# Substitutions in a nanobody directed at a DUF1828 domain-containing protein

The target is a DUF1828 domain-containing protein from Bacillota.

Target sequence: MAEWQTRCLQAAVIFDRAGSTPANRTIFTMDATLIETLKQWNITTVLPLSVGDFQLLEEYRMIEKDGKPVEYRLFTYENEENGWTVRAIFNPESEEFAIRTDIGMLEFALIEFITDSFELFRSMVEERLARIIYDDYVERSRNFSVILKNKGVPDVQWDAFLPEQYQGFRRLVKPNDAVRIINGSYMILAYYDAATRSGLSLMYNLLRDDFFAERRVENFPNLVHDFDTSSLKELEKALQKRLLPVLDEIAADRDKALSE

Starting nanobody, numbered sequentially along the chain: DVQLVESGGGLVQPGGSLRLSCAASGFTSSIRSMGWFRQAPGKEREFIGAINWRSGSTYYAVSEKGRFTISRDNSKNTLYLQMNSLRPEDTAVYYCAATAIASLPSDSRLYAYWGQGTLVTVSS

Predicted starting complex, target first:
Amino acid sequence: MAEWQTRCLQAAVIFDRAGSTPANRTIFTMDATLIETLKQWNITTVLPLSVGDFQLLEEYRMIEKDGKPVEYRLFTYENEENGWTVRAIFNPESEEFAIRTDIGMLEFALIEFITDSFELFRSMVEERLARIIYDDYVERSRNFSVILKNKGVPDVQWDAFLPEQYQGFRRLVKPNDAVRIINGSYMILAYYDAATRSGLSLMYNLLRDDFFAERRVENFPNLVHDFDTSSLKELEKALQKRLLPVLDEIAADRDKALSE
Amino acid sequence: DVQLVESGGGLVQPGGSLRLSCAASGFTSSIRSMGWFRQAPGKEREFIGAINWRSGSTYYAVSEKGRFTISRDNSKNTLYLQMNSLRPEDTAVYYCAATAIASLPSDSRLYAYWGQGTLVTVSS
Repeated sequence: MAEWQTRCLQAAVIFDRAGSTPANRTIFTMDATLIETLKQWNITTVLPLSVGDFQLLEEYRMIEKDGKPVEYRLFTYENEENGWTVRAIFNPESEEFAIRTDIGMLEFALIEFITDSFELFRSMVEERLARIIYDDYVERSRNFSVILKNKGVPDVQWDAFLPEQYQGFRRLVKPNDAVRIINGSYMILAYYDAATRSGLSLMYNLLRDDFFAERRVENFPNLVHDFDTSSLKELEKALQKRLLPVLDEIAADRDKALSE
Repeated sequence: DVQLVESGGGLVQPGGSLRLSCAASGFTSSIRSMGWFRQAPGKEREFIGAINWRSGSTYYAVSEKGRFTISRDNSKNTLYLQMNSLRPEDTAVYYCAATAIASLPSDSRLYAYWGQGTLVTVSS
């Protein structure tokens, strides 16, 4: 018996299913039985109400774009000081649960939480999520990879030459308090203008032992090669020489986009 | 859990066209963006472009200047790269890649899933 039939039958006349010809235009909706099951998860009794500055917000609501369901949000941990979020969602199209993290410059899913099993998802969230938020987003410098520490990134006197803000970009991430992201990378520096979703991010990849950057204007990325190096000393030199000019270029493109 | 398989590579004459496909299986909600990369012999891996899997919004490296088009077919879980006006310097192994980052990252270090690659040879 195919589980997808139970999940896809709510109000739909045409649907895609195993063991029969799938419907070409099936609109996936949340099964009412599934919604009731998810709402019975008493997250406020089994999850911490806060983790550092992150506060738990129950949601249990469908998010739509252009009238189409996009995701069902279970809950959000939100950091009120920087606006960072860690969200638990169900994707009705793929029928999978996920944890997504948004740190301003990047939004990404935590791959280890992806599953189509609510019971497995619930177990992983209860066992591991608060610890991950604490270790990776709250007390970050206490939990750095040995590779990052041995590279010397946290030990440089960054405040001596990296401004806290420039051209309306705020420094949201500094290398002494780098943020673990995906695929073996840390975000070690980020200058961001949230109002225009524009800025610069600098990363270090543990596996390749090298630094790289991206810029964004109105959340559209572009390559930045000014900081491509595997040498911390060369990175320091490049930042002293090119950081402010690169931010000026981003600011000009941001300002041009605003006037149009 | 996620597997990516490229196809469509081969030998093509200069000025020709070729369409590469990347079939995704085990595709999950963690796949937020997909991209195409290439690597010529003796060169570093080069970003071609990326697509947001849900919206279809695309972003291309400046060097491609309209010769290449990225598209997807959600019903087949397949990513495409249409390459036109091919030149000998386009000879490379072409890779598709996927990431849990939604905002079309351009650096290969931000992509978690990779295909094995398909060889494109442009030769007179």

All structures and outcomes are computed predictions, and none has been measured in the laboratory.

## D107F

Carrying D107F, the binder is predicted to interact with the target more weakly than the parent sequence does. D107, in CDR3, rests against target F212. Although phenylalanine could in principle pair with that ring, the variant has no reliably modelled pose, so contacts cannot explain the loss. D107 is kept.

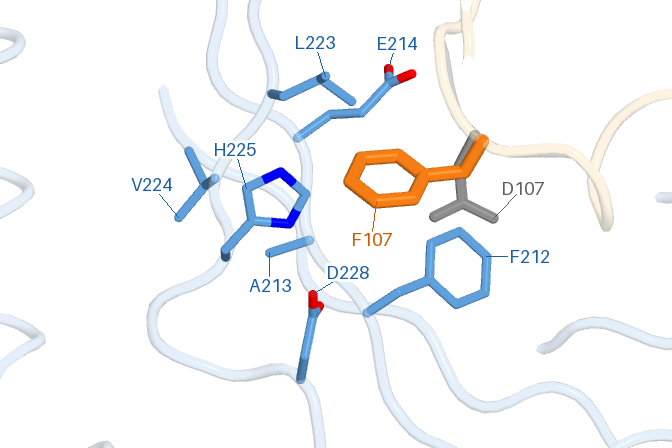
D107F overlaid on the parent pose near target F212, E214 and L223, with the old side chain gray, the new one orange and target residues blue. The close-ups each come from a single predicted structure, whose polar contacts are dashed; some don't hold up in repeat predictions, and the text doesn't count them.

## R109L

The R109L variant is expected to bind less avidly than the parent sequence. In CDR3, R109 forms a salt bridge with target D210 and lies against N205, R208 and F212. The variant cannot be placed on the target with confidence. Leucine lacks arginine's charge and reach, which may account for the decline, and R109 stays.

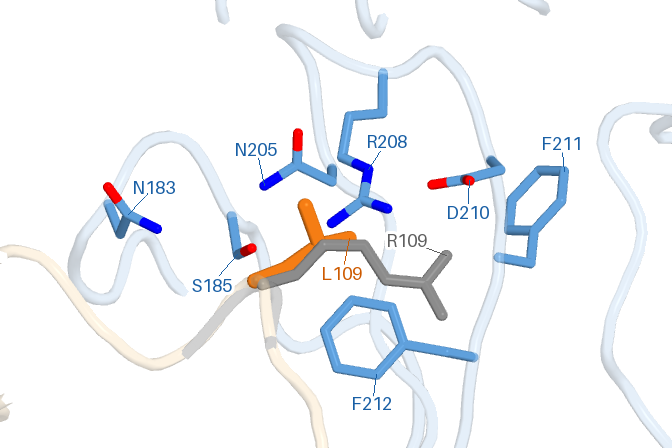
R109L overlaid on the parent pose, with target N205, R208, D210 and F212.

## R32E

Predicted affinity after R32E is greatly improved. R32, in CDR1, forms a salt bridge with target E107 but also presses against the like-charged R100. Glutamate gives up the E107 bridge and pairs with R100, so the gain probably comes from turning repulsion into attraction. Elsewhere, binder F27 gains contact with target I111 and binder S103 bonds to the target E107 backbone, while backbone hydrogen bonds from binder R109 and Y111 to target N183 are lost. This variant becomes the parent sequence.

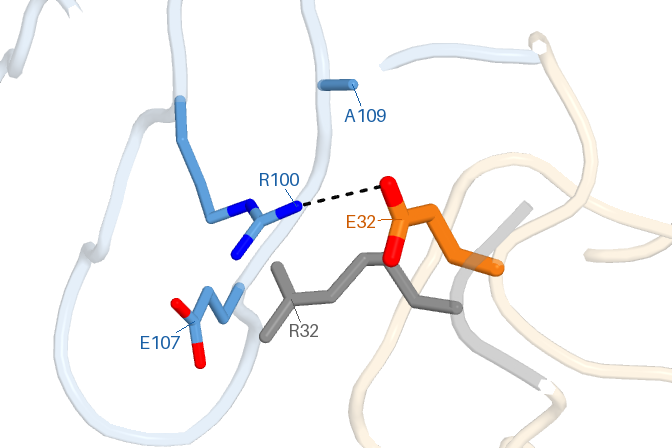
R32E with target R100, E107 and A109.

## S29A/L110Y

Modelling indicates that S29A/L110Y weakens the interface. In CDR1, alanine still touches target E96 but loses the hydrogen bond made by serine. In CDR3, tyrosine keeps leucine's contact with target F212 and reaches L106, M203 and E214, but the backbone hydrogen bond to target N183 disappears. The added contact may not repay the lost bonds, although neither substitution can be singled out. Neither is retained.

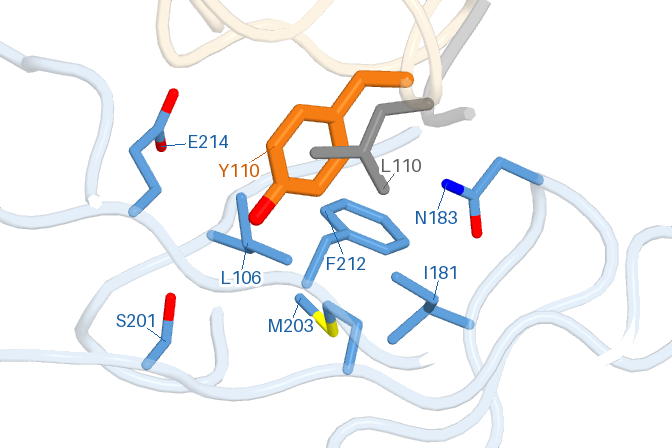
L110Y with target L106, N183, M203, F212 and E214.

## L104Y/R109M

With L104Y/R109M, the binder forms a far weaker predicted interaction than the parent sequence. In CDR3, L104 only grazes target R216 and P221, whereas R109 holds the salt bridge to D210. Neither replacement keeps a consistent contact. The binder shifts, and its F27 and S30 leave the target patch formed by I111 and I114. Loss of the salt bridge is a plausible cause, but the tyrosine may contribute. The parent sequence stands.

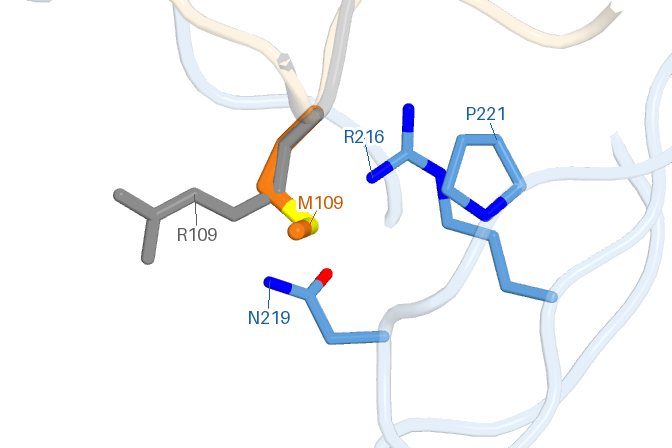
R109M with the parent binder overlaid on the new pose, showing target R216, N219 and P221.

## A112Y

The A112Y variant is predicted to bind less avidly than the parent sequence. A112, in CDR3, makes only marginal contact with target N183, and tyrosine lies more fully against it. The backbone hydrogen bond to N183 passes from binder L110 to R109, and the binder D107 backbone loses its bond to target E214. The bulky ring may therefore disturb the neighbouring loop. Alanine is kept.

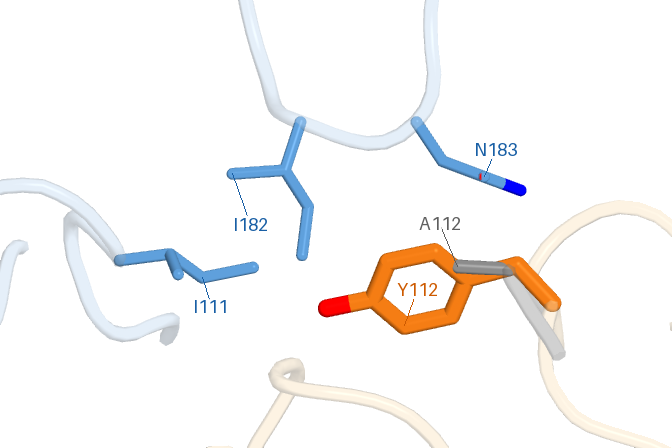
A112Y with target I111, I182 and N183.

## L110M

Computed affinity after L110M is essentially unchanged. Methionine preserves both the contact with target F212 and the backbone hydrogen bond to N183, and it extends to target L106 and M203. A flexible hydrophobic side chain appears to be tolerated here, but the added contact brings no clear benefit, so L110 remains.

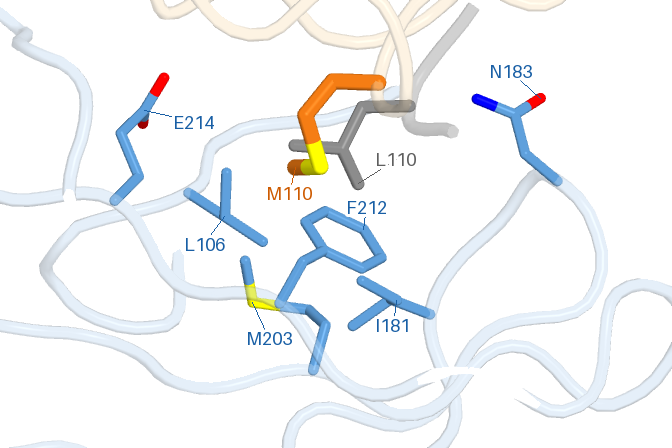
L110M with target L106, N183, M203 and F212.

## S106T

In the model, S106T leaves the interface about as strong as before. Threonine keeps the hydroxyl at this CDR3 position, along with the side-chain and backbone hydrogen bonds to target E214 and the contact with L223. It also touches target P221, while binder D107 loses its backbone bond to E214. The conserved hydroxyl probably explains the tolerance. S106 is retained.

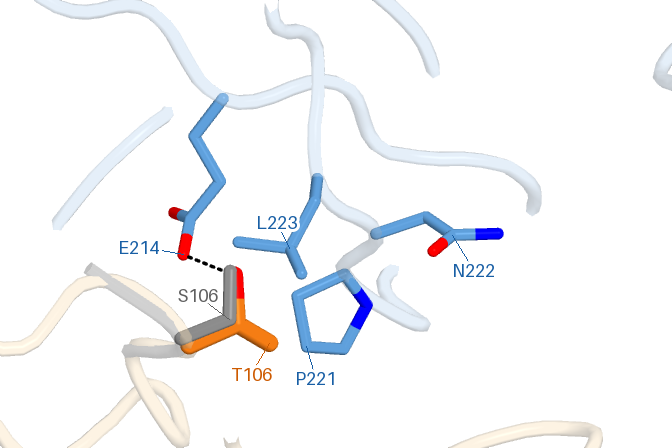
S106T with target E214, P221 and L223.

## E32D/Y59L

Carrying E32D/Y59L, the binder makes a weaker modelled interaction than the parent sequence. The shorter aspartate still pairs with target R100. In CDR2, leucine stays against target P221 but cannot make tyrosine's hydrogen bonds to N222 and the P221 backbone. CDR1 also exchanges contacts with target I111 for others with S94 and E96. Either the missing hydroxyl or the shorter acid could be responsible, and both substitutions are dropped.

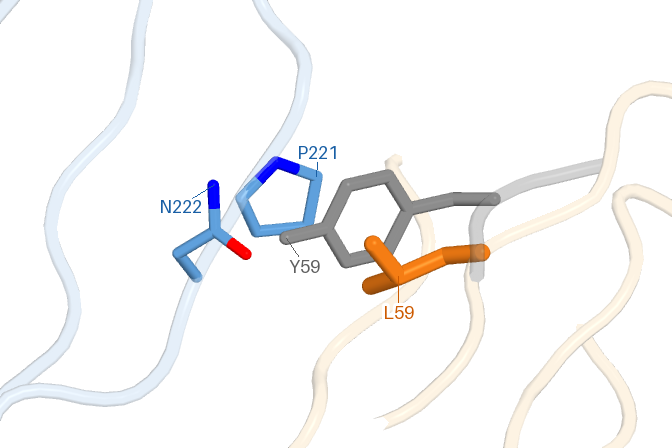
Y59L with target P221 and N222.

## P105K

The P105K variant is expected to bind far less avidly than the parent sequence. P105 only brushes target E214 and R216, and the variant yields no dependable pose, so contacts do not explain the size of the loss. Proline may hold CDR3 in shape, or lysine may be repelled by target R216. P105 stays.

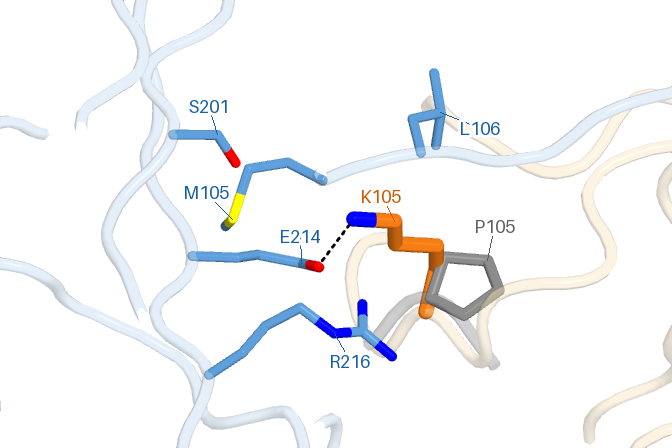
P105K with target L106, E214 and R216.

## R109F

Predicted affinity after R109F is sharply reduced. Phenylalanine still lies against target R208, D210 and F212, and it removes the positive charge next to R208, but it cannot form the salt bridge to D210. Together with R109L, this suggests that the charge pair matters more than the nearby repulsion and that hydrophobic contact cannot replace it. Arginine is kept.

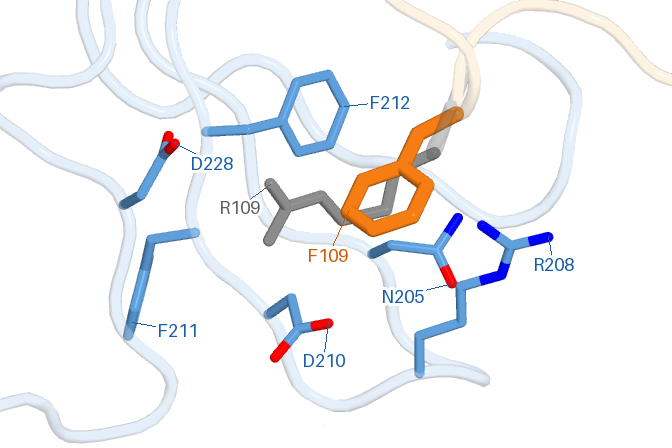
R109F with target R208, D210, F212 and D228.

## T99I/I101Y

Modelling shows T99I/I101Y greatly weakening the interface. In CDR3, T99 lightly touches target I182 and N183, and I101 sits against the hydrophobic F108 and I182. No trustworthy pose emerges for the variant. Tyrosine may be too large for that patch, but the effects of the two substitutions cannot be separated. Neither is carried forward.

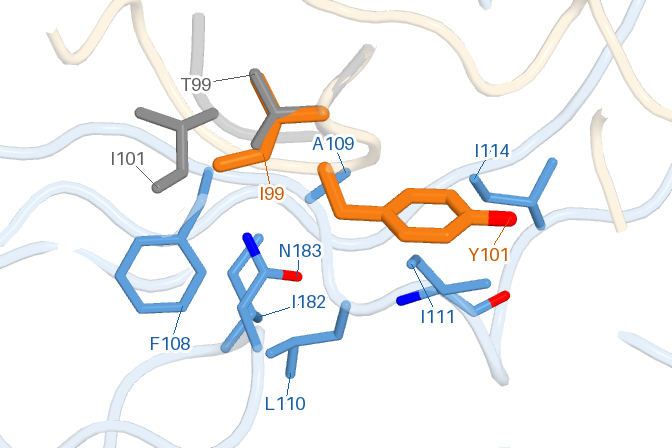
T99I/I101Y overlaid on the parent pose, with target F108, I182 and N183.

## L104P/Y113V

With L104P/Y113V, the binder forms a stronger predicted interaction than the parent sequence. Both original CDR3 residues are peripheral, with L104 skimming target R216 and P221, and Y113 skimming target I111. P104 makes a backbone hydrogen bond to R216, whereas V113 has no persistent contact. Binder S103 gains a backbone-to-backbone bond with target E107, and binder S106 meets target P221 and N222, although binder Y59 loses its bond to P221. Proline may stiffen the loop in a favourable shape, but its contribution is not isolated. Both substitutions enter the parent sequence.

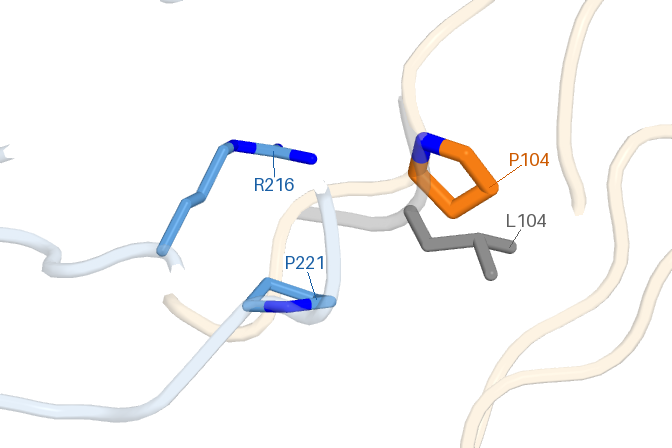
L104P with target R216 and P221.

## E32R

The E32R variant is predicted to bind much less avidly than the parent sequence. Restoring arginine recovers the salt bridge to target E107, but it breaks the one to R100 and again puts like charges together. New hydrogen bonds from CDR3 to target N183, N219 and L223 evidently do not compensate. The reversal supports the inference that this position should complement target R100, and E32 is retained.

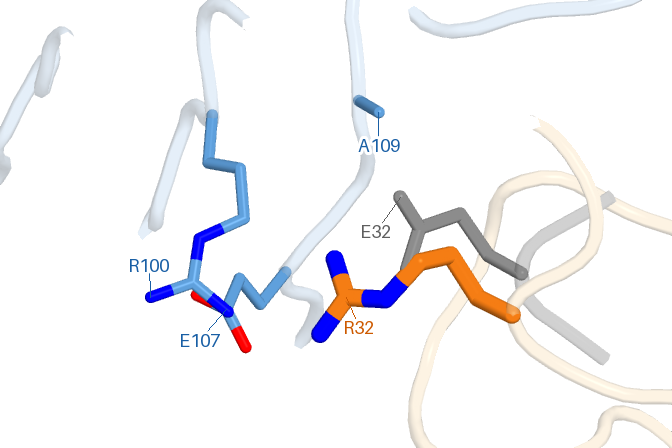
E32R with target R100, E107 and A109.

## S29F/R109W

Computed affinity after S29F/R109W is greatly reduced. Phenylalanine touches target E96 without serine's hydrogen bond. Tryptophan stays against target R208 and F212 but loses the salt bridges that R109 makes with D210 and, in this parent sequence, D228. The result agrees with the other replacements of R109, although S29F may add to the loss. Neither substitution is kept.

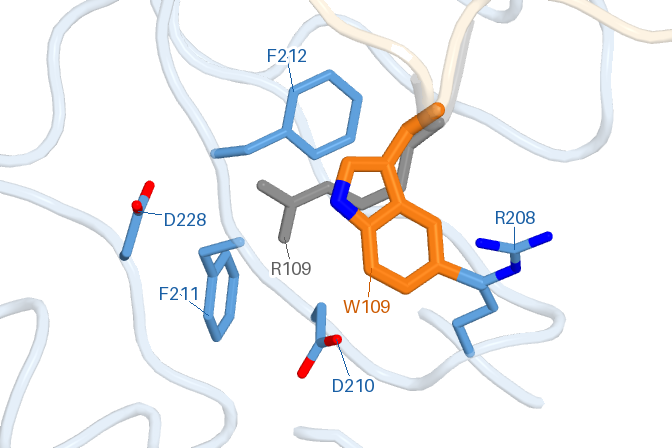
R109W with target R208, D210, F212 and D228.

## A102I

According to the model, A102I strengthens the interface. A102, in CDR3, touches target E107 and shares a backbone-to-backbone hydrogen bond with it. Isoleucine keeps both interactions and also reaches target R100 and F108, while binder S103 loses its backbone pairing with E107. The larger side chain probably fills space that alanine leaves open beside the aromatic ring and the aliphatic parts of the charged residues. The substitution is carried forward.

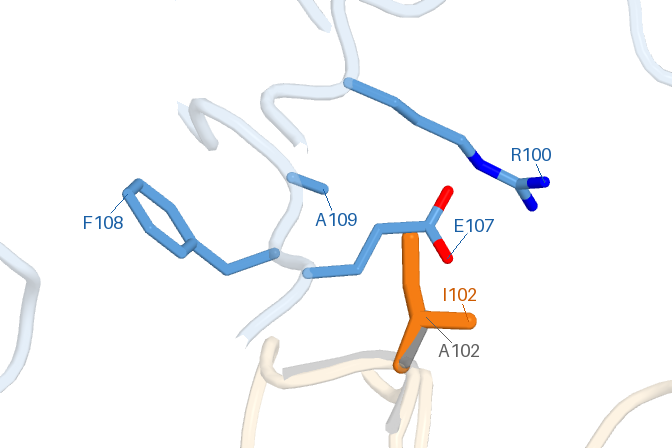
A102I with target R100, E107 and F108.

## R32E/A102I/L104P/Y113V

The best design overall combines R32E, A102I, L104P and Y113V. Its interface is modelled with confidence, and it is predicted to bind far more strongly than the starting nanobody.

Final sequence: DVQLVESGGGLVQPGGSLRLSCAASGFTSSIESMGWFRQAPGKEREFIGAINWRSGSTYYAVSEKGRFTISRDNSKNTLYLQMNSLRPEDTAVYYCAATAIISPPSDSRLYAVWGQGTLVTVSS

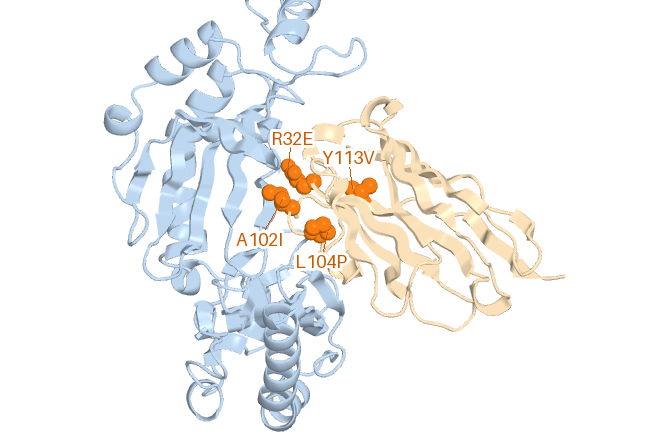
The final complex, with the target pale blue, the binder pale orange and the side chains that differ from the start as orange spheres.

## What this target wants from a binder

The predictions most clearly favour complementary charges at binder positions 32 and 109. Glutamate at 32 pairs with target R100, and arginine at 109 pairs with target D210 and D228 while resting on F212. Arginine at 32 is strongly disfavoured, and every variant with a hydrophobic or aromatic residue at 109 has lower predicted affinity.

CDR3 carries most of the remaining interface. The backbones of binder residues 100 and 102 bond to the target strand at A109 and E107, and isoleucine is preferred to alanine at 102. Binder I101 covers target I182. A small hydroxyl side chain at 106, serine or threonine, suits target E214, and leucine or methionine at 110 suits target F212. The predictions also favour keeping P105 and introducing P104, the latter tested only alongside V113.

Added contact alone does not ensure a predicted gain. Aromatic substitutions at binder 107 and 112 are disfavoured on their own, and those at 29, 101, 104 and 110 are disfavoured in the combinations tested. The predictions also lean towards keeping binder S29, which bonds to target E96, and Y59, which lies against target F220 and P221, although that evidence comes only from paired substitutions.